The target was an SRPBCC domain-containing protein from Pseudomonadota.

Target sequence: MSDKPTCTVNVSRQFNMSANTIFDAWLDPKKAGKFLFVTPTGVMKKVEIDARVGGQFCIVESRNGEDAIHIGEYLEIIRPSRLRFSFGGNPFPATYVTISIRSSQTGCELNLIHDGVWMEYRESVTQGWSGILDHLAQLDIG

Starting minibinder sequence: ETPQELARRSLRRVIRRARRRLRRRGRRRRYSEEDIEEVMHEVFELFHTPPEGLEDEVEEELA

All structures and binding outcomes described here were computed, not measured.

The first candidate carried Pro3Trp in helix 1 of the binder. Here the mutation lowered predicted binding relative to the starting design, which served as the reference. Pro3 had rested against target Cys58 and Ile71, whereas the tryptophan variant could not be placed reliably on the target. The indole ring may have been too large for a site that accommodated compact proline.

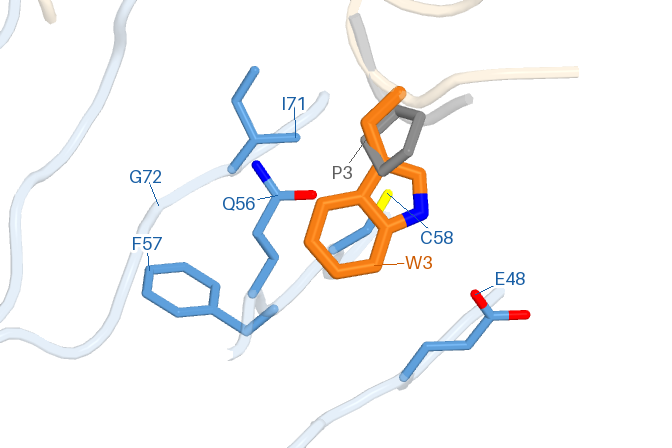
Pro3Trp, with the old side chain in gray, the new one in orange and target residues, including Gln56, Cys58 and Ile71, in blue. Here and below, any dashes link polar atoms that lie close in one sampled model; the description keeps to bonds found in a majority of the models.

With Phe44Ser applied in helix 2, binding to the target was predicted to be reduced. Phe44 had lain against target Tyr121 and Val125, and no dependable binding mode emerged with serine. A small hydroxyl side chain probably could not replace the nonpolar surface of the ring. The starting design remained the reference.

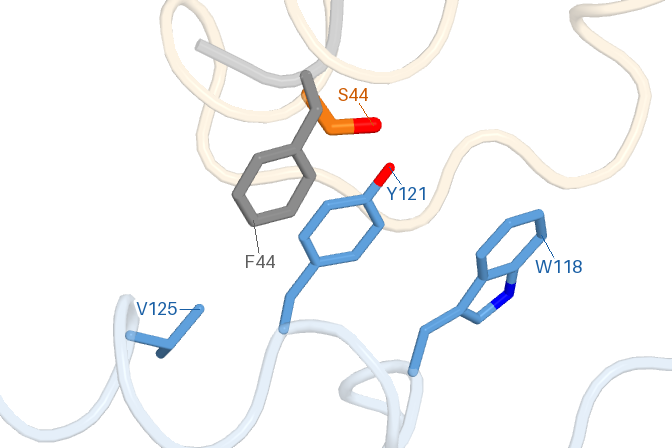
Phe44Ser with target residues Trp118, Tyr121 and Val125.

In this model, His48Gly, in the loop after helix 2, appeared to leave the binder far better at binding the target. His48 had contacted target Phe87, while glycine only grazed His70 and Phe87, so added contact did not explain the gain. Removing the imidazole may have relieved crowding, or the flexible glycine backbone may have let the loop settle more favorably. This candidate became the reference.

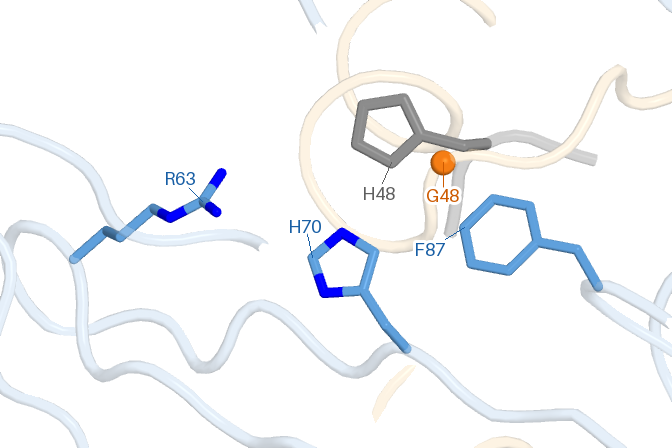
His48Gly with target residues Arg63, His70 and Phe87.

The next candidate carried Glu42Tyr in helix 2. Here the mutation lowered computed binding, and it was not retained. Glu42 had sat near the similarly charged target Glu66, whereas tyrosine lay against that residue and hydrogen bonded to it. Exchanging a repulsion for a hydrogen bond looked favorable locally, so these contacts did not account for the decline.

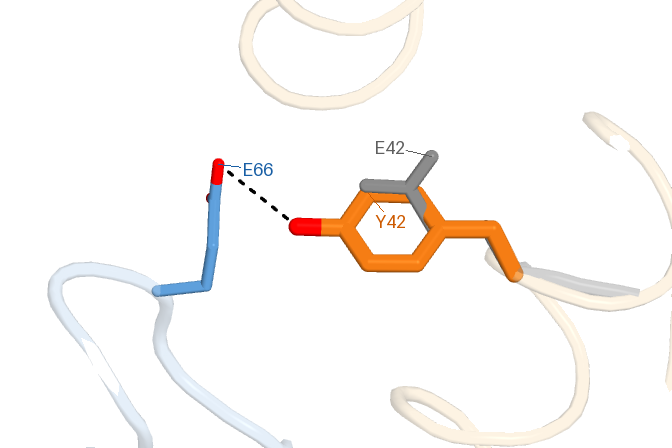
Glu42Tyr beside target residue Glu66.

With Leu54Phe applied in helix 3, predicted binding was roughly maintained. Leu54 had touched target Phe92, but phenylalanine made no persistent contact with the target. The leucine contact therefore seemed to contribute little, perhaps because other binder residues also covered Phe92. The reference kept Leu54.

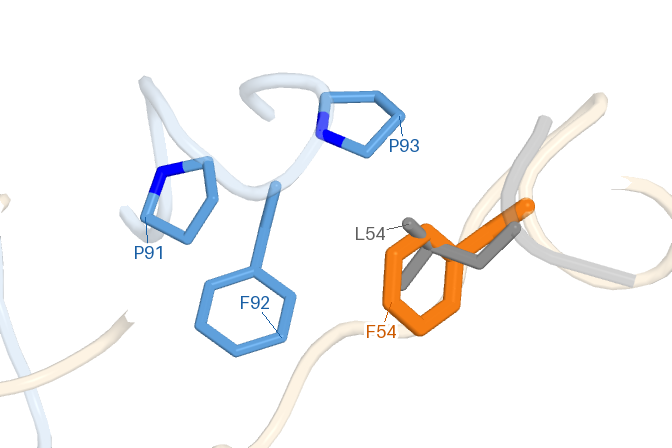
Leu54Phe with target residues Pro91, Phe92 and Pro93.

In this model, Leu6Pro in helix 1 appeared to leave the binder much worse at binding the target. Leu6 had made a hydrophobic contact with target Ile69, and the proline variant had no well-defined position on the target. Proline lacks the amide hydrogen needed for helical hydrogen bonding, so it may have distorted the helix as well as removing the leucine contact. The mutation was discarded.

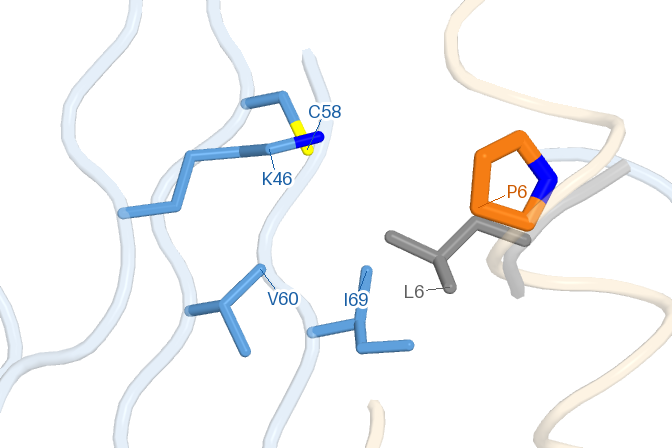
Leu6Pro with target residues Lys46, Cys58, Val60 and Ile69.

Another candidate introduced Pro50Val into the loop after helix 2. Here the mutation raised predicted binding. In the reference, Pro50 had contacted target Trp118; valine preserved that contact and also reached Tyr121. Its branched, nonpolar side chain plausibly fitted these aromatic residues better, although release of the backbone constraint imposed by proline could also have helped. The new reference carried both His48Gly and Pro50Val.

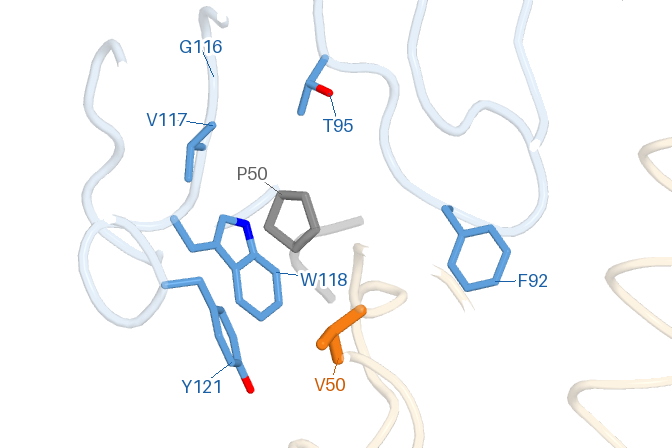
Pro50Val with target residues including Phe92, Thr95, Trp118 and Tyr121.

With Phe44Leu and Phe47Val in helix 2 and Val50Ile in the loop applied together, modelled binding was greatly reduced. Phe44 had engaged target Tyr121, Ser124 and Val125, Phe47 had spanned target Ile69 and Phe92, and Val50 had met target Trp118 and Tyr121. The candidate gave no reliable complex and was dropped. Because all three positions stayed hydrophobic, lost ring size or shape was a plausible cause, but no single mutation could be held responsible.

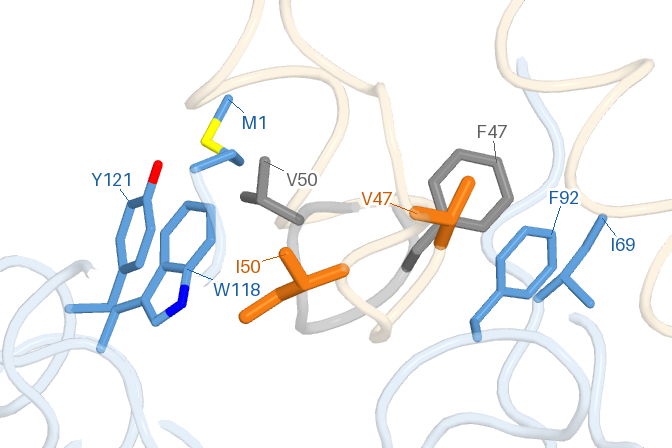
Val50Ile and Phe47Val with target residues including Ile69, Phe92, Trp118 and Tyr121.

In this model, the combination of Phe44Ser, Gly48Glu and Glu60Asp appeared to leave the binder far worse at binding the target, with its placement uncertain. Serine removed the ring that had met target Tyr121, Ser124 and Val125. Glutamate added bulk and charge where Gly48 had lightly touched target His70 and Phe87, while Glu60 in helix 3 had made no lasting contact. The earlier Phe44Ser result suggested that this mutation contributed, but the effects of the other two were unresolved. None was retained.

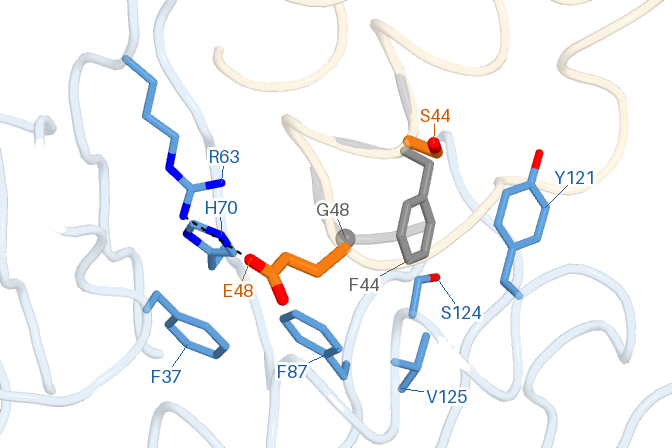
Gly48Glu and Phe44Ser with target residues including His70, Phe87, Tyr121 and Val125.

The following candidate combined Ala7Val and Leu11Asp in helix 1 with His41Leu in helix 2. Here the mutations sharply lowered predicted binding and left no trustworthy bound arrangement. Ala7 had brushed target Ile69, Ile71, Pro91 and Phe92, Leu11 had rested on target Pro91 and Phe92, and His41 had contacted target Tyr121. A carboxylate facing a nonpolar patch was a likely penalty, although crowding by valine or loss of the histidine could not be excluded. The reference was unchanged.

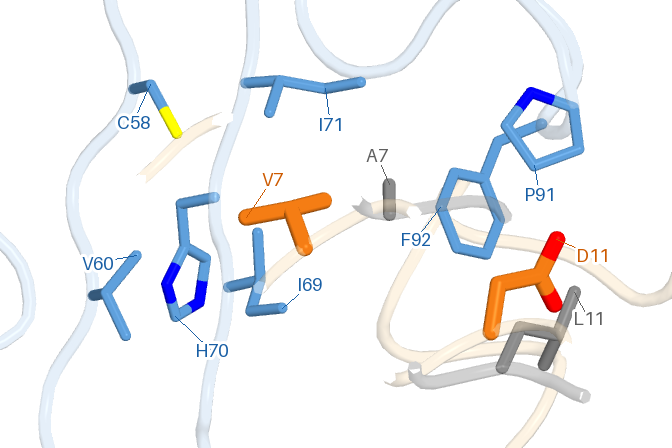
Ala7Val and Leu11Asp, laid onto the earlier design's pose, with target residues including Ile69, Ile71, Pro91 and Phe92.

With Leu46Val applied in helix 2, binding was predicted to be much reduced. Leu46 had contacted target Glu66 and Ala68 and formed a backbone-to-backbone hydrogen bond with Ile69. Valine kept the hydrogen bond and the Glu66 contact but no longer reached Ala68. Elsewhere, binder Glu45 lost its backbone hydrogen bond to target Arg63 and binder Thr49 lost contact with target Phe92, while binder Pro51 gained contact with target Pro93. The shorter, β-branched side chain may thus have shifted the surrounding segment. Leu46 was kept.

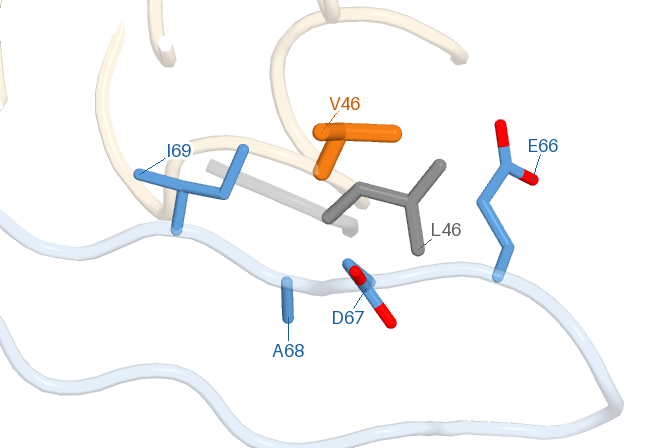
Leu46Val with target residues Glu66, Asp67, Ala68 and Ile69.

In this model, Phe44Ile appeared to leave the binder much worse at binding the target. Whereas phenylalanine had sat against target Tyr121, Ser124 and Val125, the isoleucine candidate could not be positioned with confidence and was set aside. Hydrophobicity alone seemed insufficient at this site, which probably needed the reach and flat face of the ring.

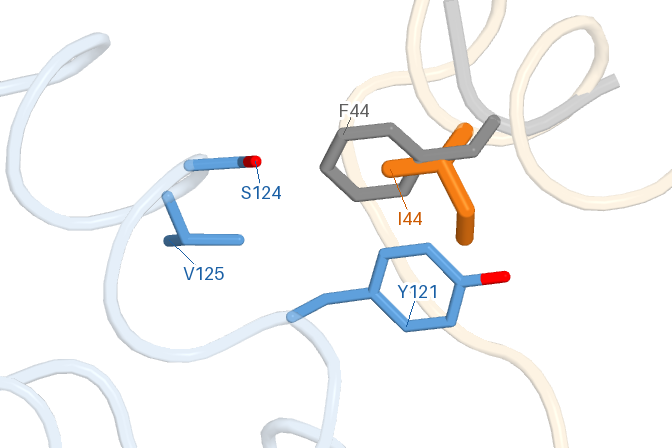
Phe44Ile with target residues Tyr121, Ser124 and Val125.

A further candidate carried Val14Arg in helix 1. Here the mutation greatly lowered computed binding and was rejected. Val14 had only skimmed target Glu66, whereas arginine formed a salt bridge with it. At the same time, binder Leu46 lost its contact with Glu66, and binder Pro51 gained one with target Pro93. Arginine may have drawn Glu66 away from the leucine, with the new charge pair failing to repay the disturbance.

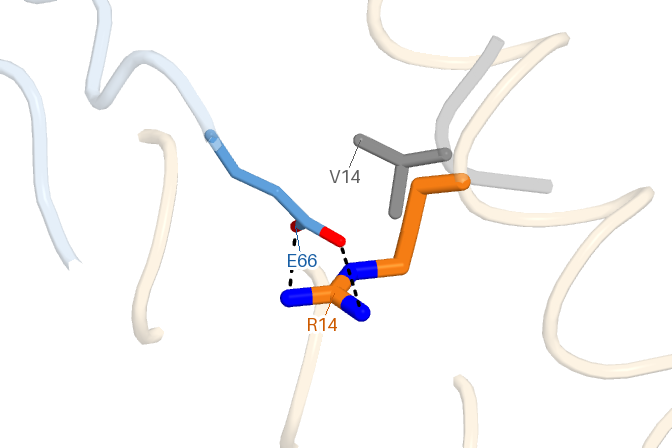
Val14Arg beside target residue Glu66.

With Val43Ser applied in helix 2, predicted binding was strongly reduced. Both side chains made only marginal contact with target Phe92, and the differences lay elsewhere. Binder Gln4 separated from target Asn90, and binder Leu46 from target Glu66 and Ala68, although binder His41 gained a hydrogen bond to target Tyr121. Valine may have supported the binder's own packing and so held other interface residues in place. It stayed in the reference.

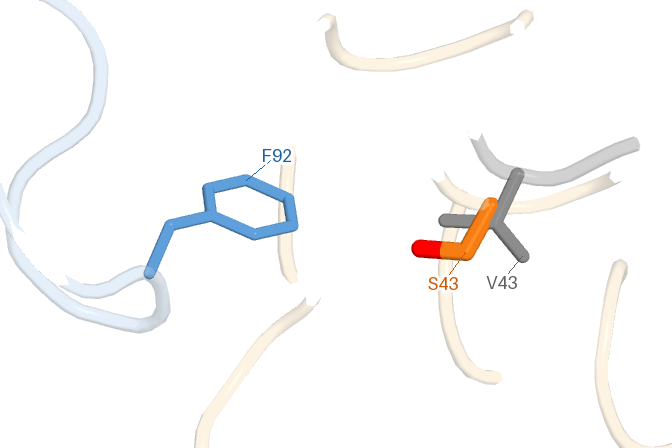
Val43Ser beside target residue Phe92.

In this model, Phe44Met appeared to leave the binder worse at binding the target, and it was not adopted. Methionine retained the contact with target Tyr121 but lost those with Ser124 and Val125. The decline was smaller than with isoleucine, consistent with a long, flexible, nonpolar side chain replacing part of the ring's surface.

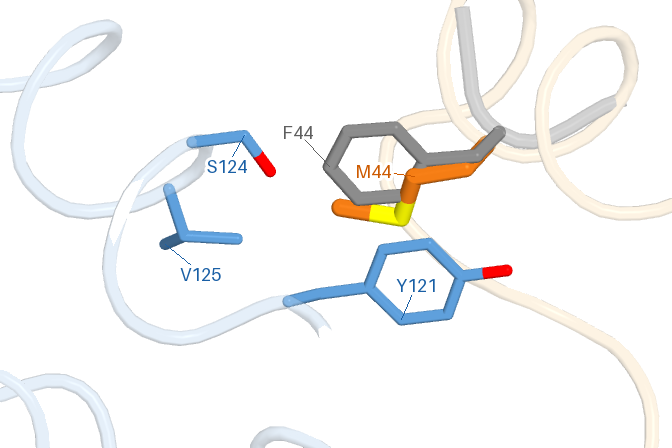
Phe44Met with target residues Tyr121, Ser124 and Val125.

Phe44Ser was then tested alone on the reference containing Gly48 and Val50. Here the mutation lowered predicted binding by a large margin. Without the ring that had contacted target Tyr121, Ser124 and Val125, the binder again lacked a convincing bound position. The two loop mutations had apparently not made Phe44 dispensable, and the reference stood.

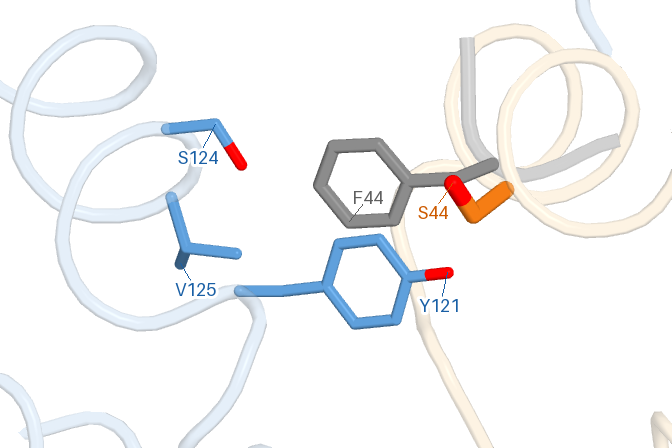
Phe44Ser with target residues Tyr121, Ser124 and Val125.

With Glu45Asp in helix 2 and Thr49Val and Glu52Asp in the loop applied together, binding was predicted to be enhanced. Asp45 preserved the backbone hydrogen bond to target Arg63. Val49 kept the threonine's contact with target Phe92 and added Phe87, while Asp52 contacted target Ser2 in place of Met1 and Pro93. Binder His41 also gained a hydrogen bond to target Tyr121. Replacing the threonine hydroxyl with a methyl group plausibly suited the neighboring aromatic rings, but no candidate isolated that effect. All three mutations were carried forward.

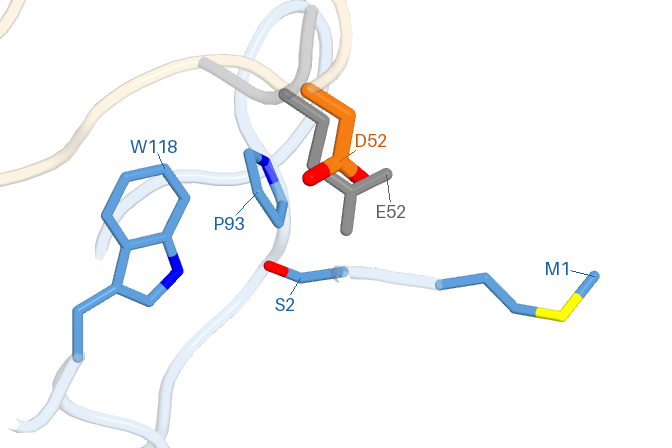
Glu52Asp with target residues Met1, Ser2, Pro93 and Trp118.

The best design overall combined Glu45Asp, His48Gly, Thr49Val, Pro50Val and Glu52Asp. Its predicted binding was far better than that of the starting design, and its interface was modelled with confidence.

Final sequence: ETPQELARRSLRRVIRRARRRLRRRGRRRRYSEEDIEEVMHEVFDLFGVVPDGLEDEVEEELA

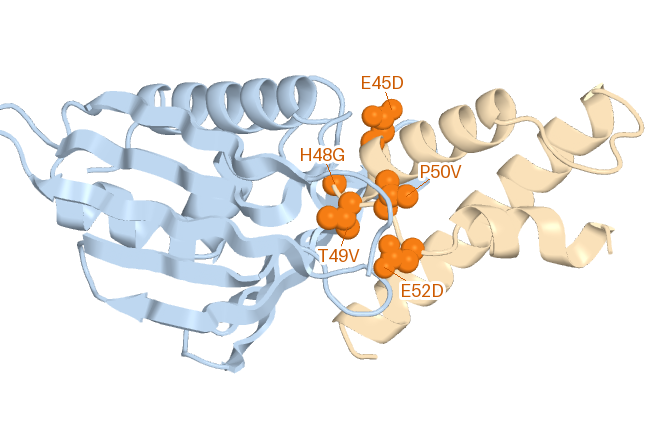
The whole final complex, with the target in pale blue, the binder in pale orange and the side chains that differ from the start as orange spheres.

Taken together, the predictions favored a largely hydrophobic interface built from helix 1, the end of helix 2 and the following loop. In helix 2, phenylalanine at position 44, facing target Tyr121, Ser124 and Val125, outperformed methionine, isoleucine and serine. Leucine was preferred to valine at position 46, where it reached target Glu66 and Ala68 while its backbone bonded to Ile69. Valine was preferred to serine at position 43, probably in a supporting role. In helix 1, the predictions favored compact Pro3 against target Cys58 and Ile71, and Leu6 against target Ile69. Binder Leu11 and Phe47 both covered target Phe92, but they were mutated only in combinations, so the case for keeping them was less direct.

The modelled gains came from the loop and its junction with helix 2. They favored glycine at position 48 and valine at position 50, the latter against target Trp118 and Tyr121. Valine at position 49, against target Phe87 and Phe92, was favored as part of a set with Asp45 and Asp52. Polar contacts accompanied this packing, including a salt bridge from binder Arg17 to target Glu66 and a hydrogen bond from binder Arg8 to target Asn90, although neither arginine was varied. The predictions argued against a bulky ring at position 3, proline at position 6, and smaller or polar replacements for the nonpolar residues at the end of helix 2. They also disfavored engaging target Glu66 through tyrosine at position 42 or arginine at position 14, since both formed a new polar contact yet weakened predicted binding.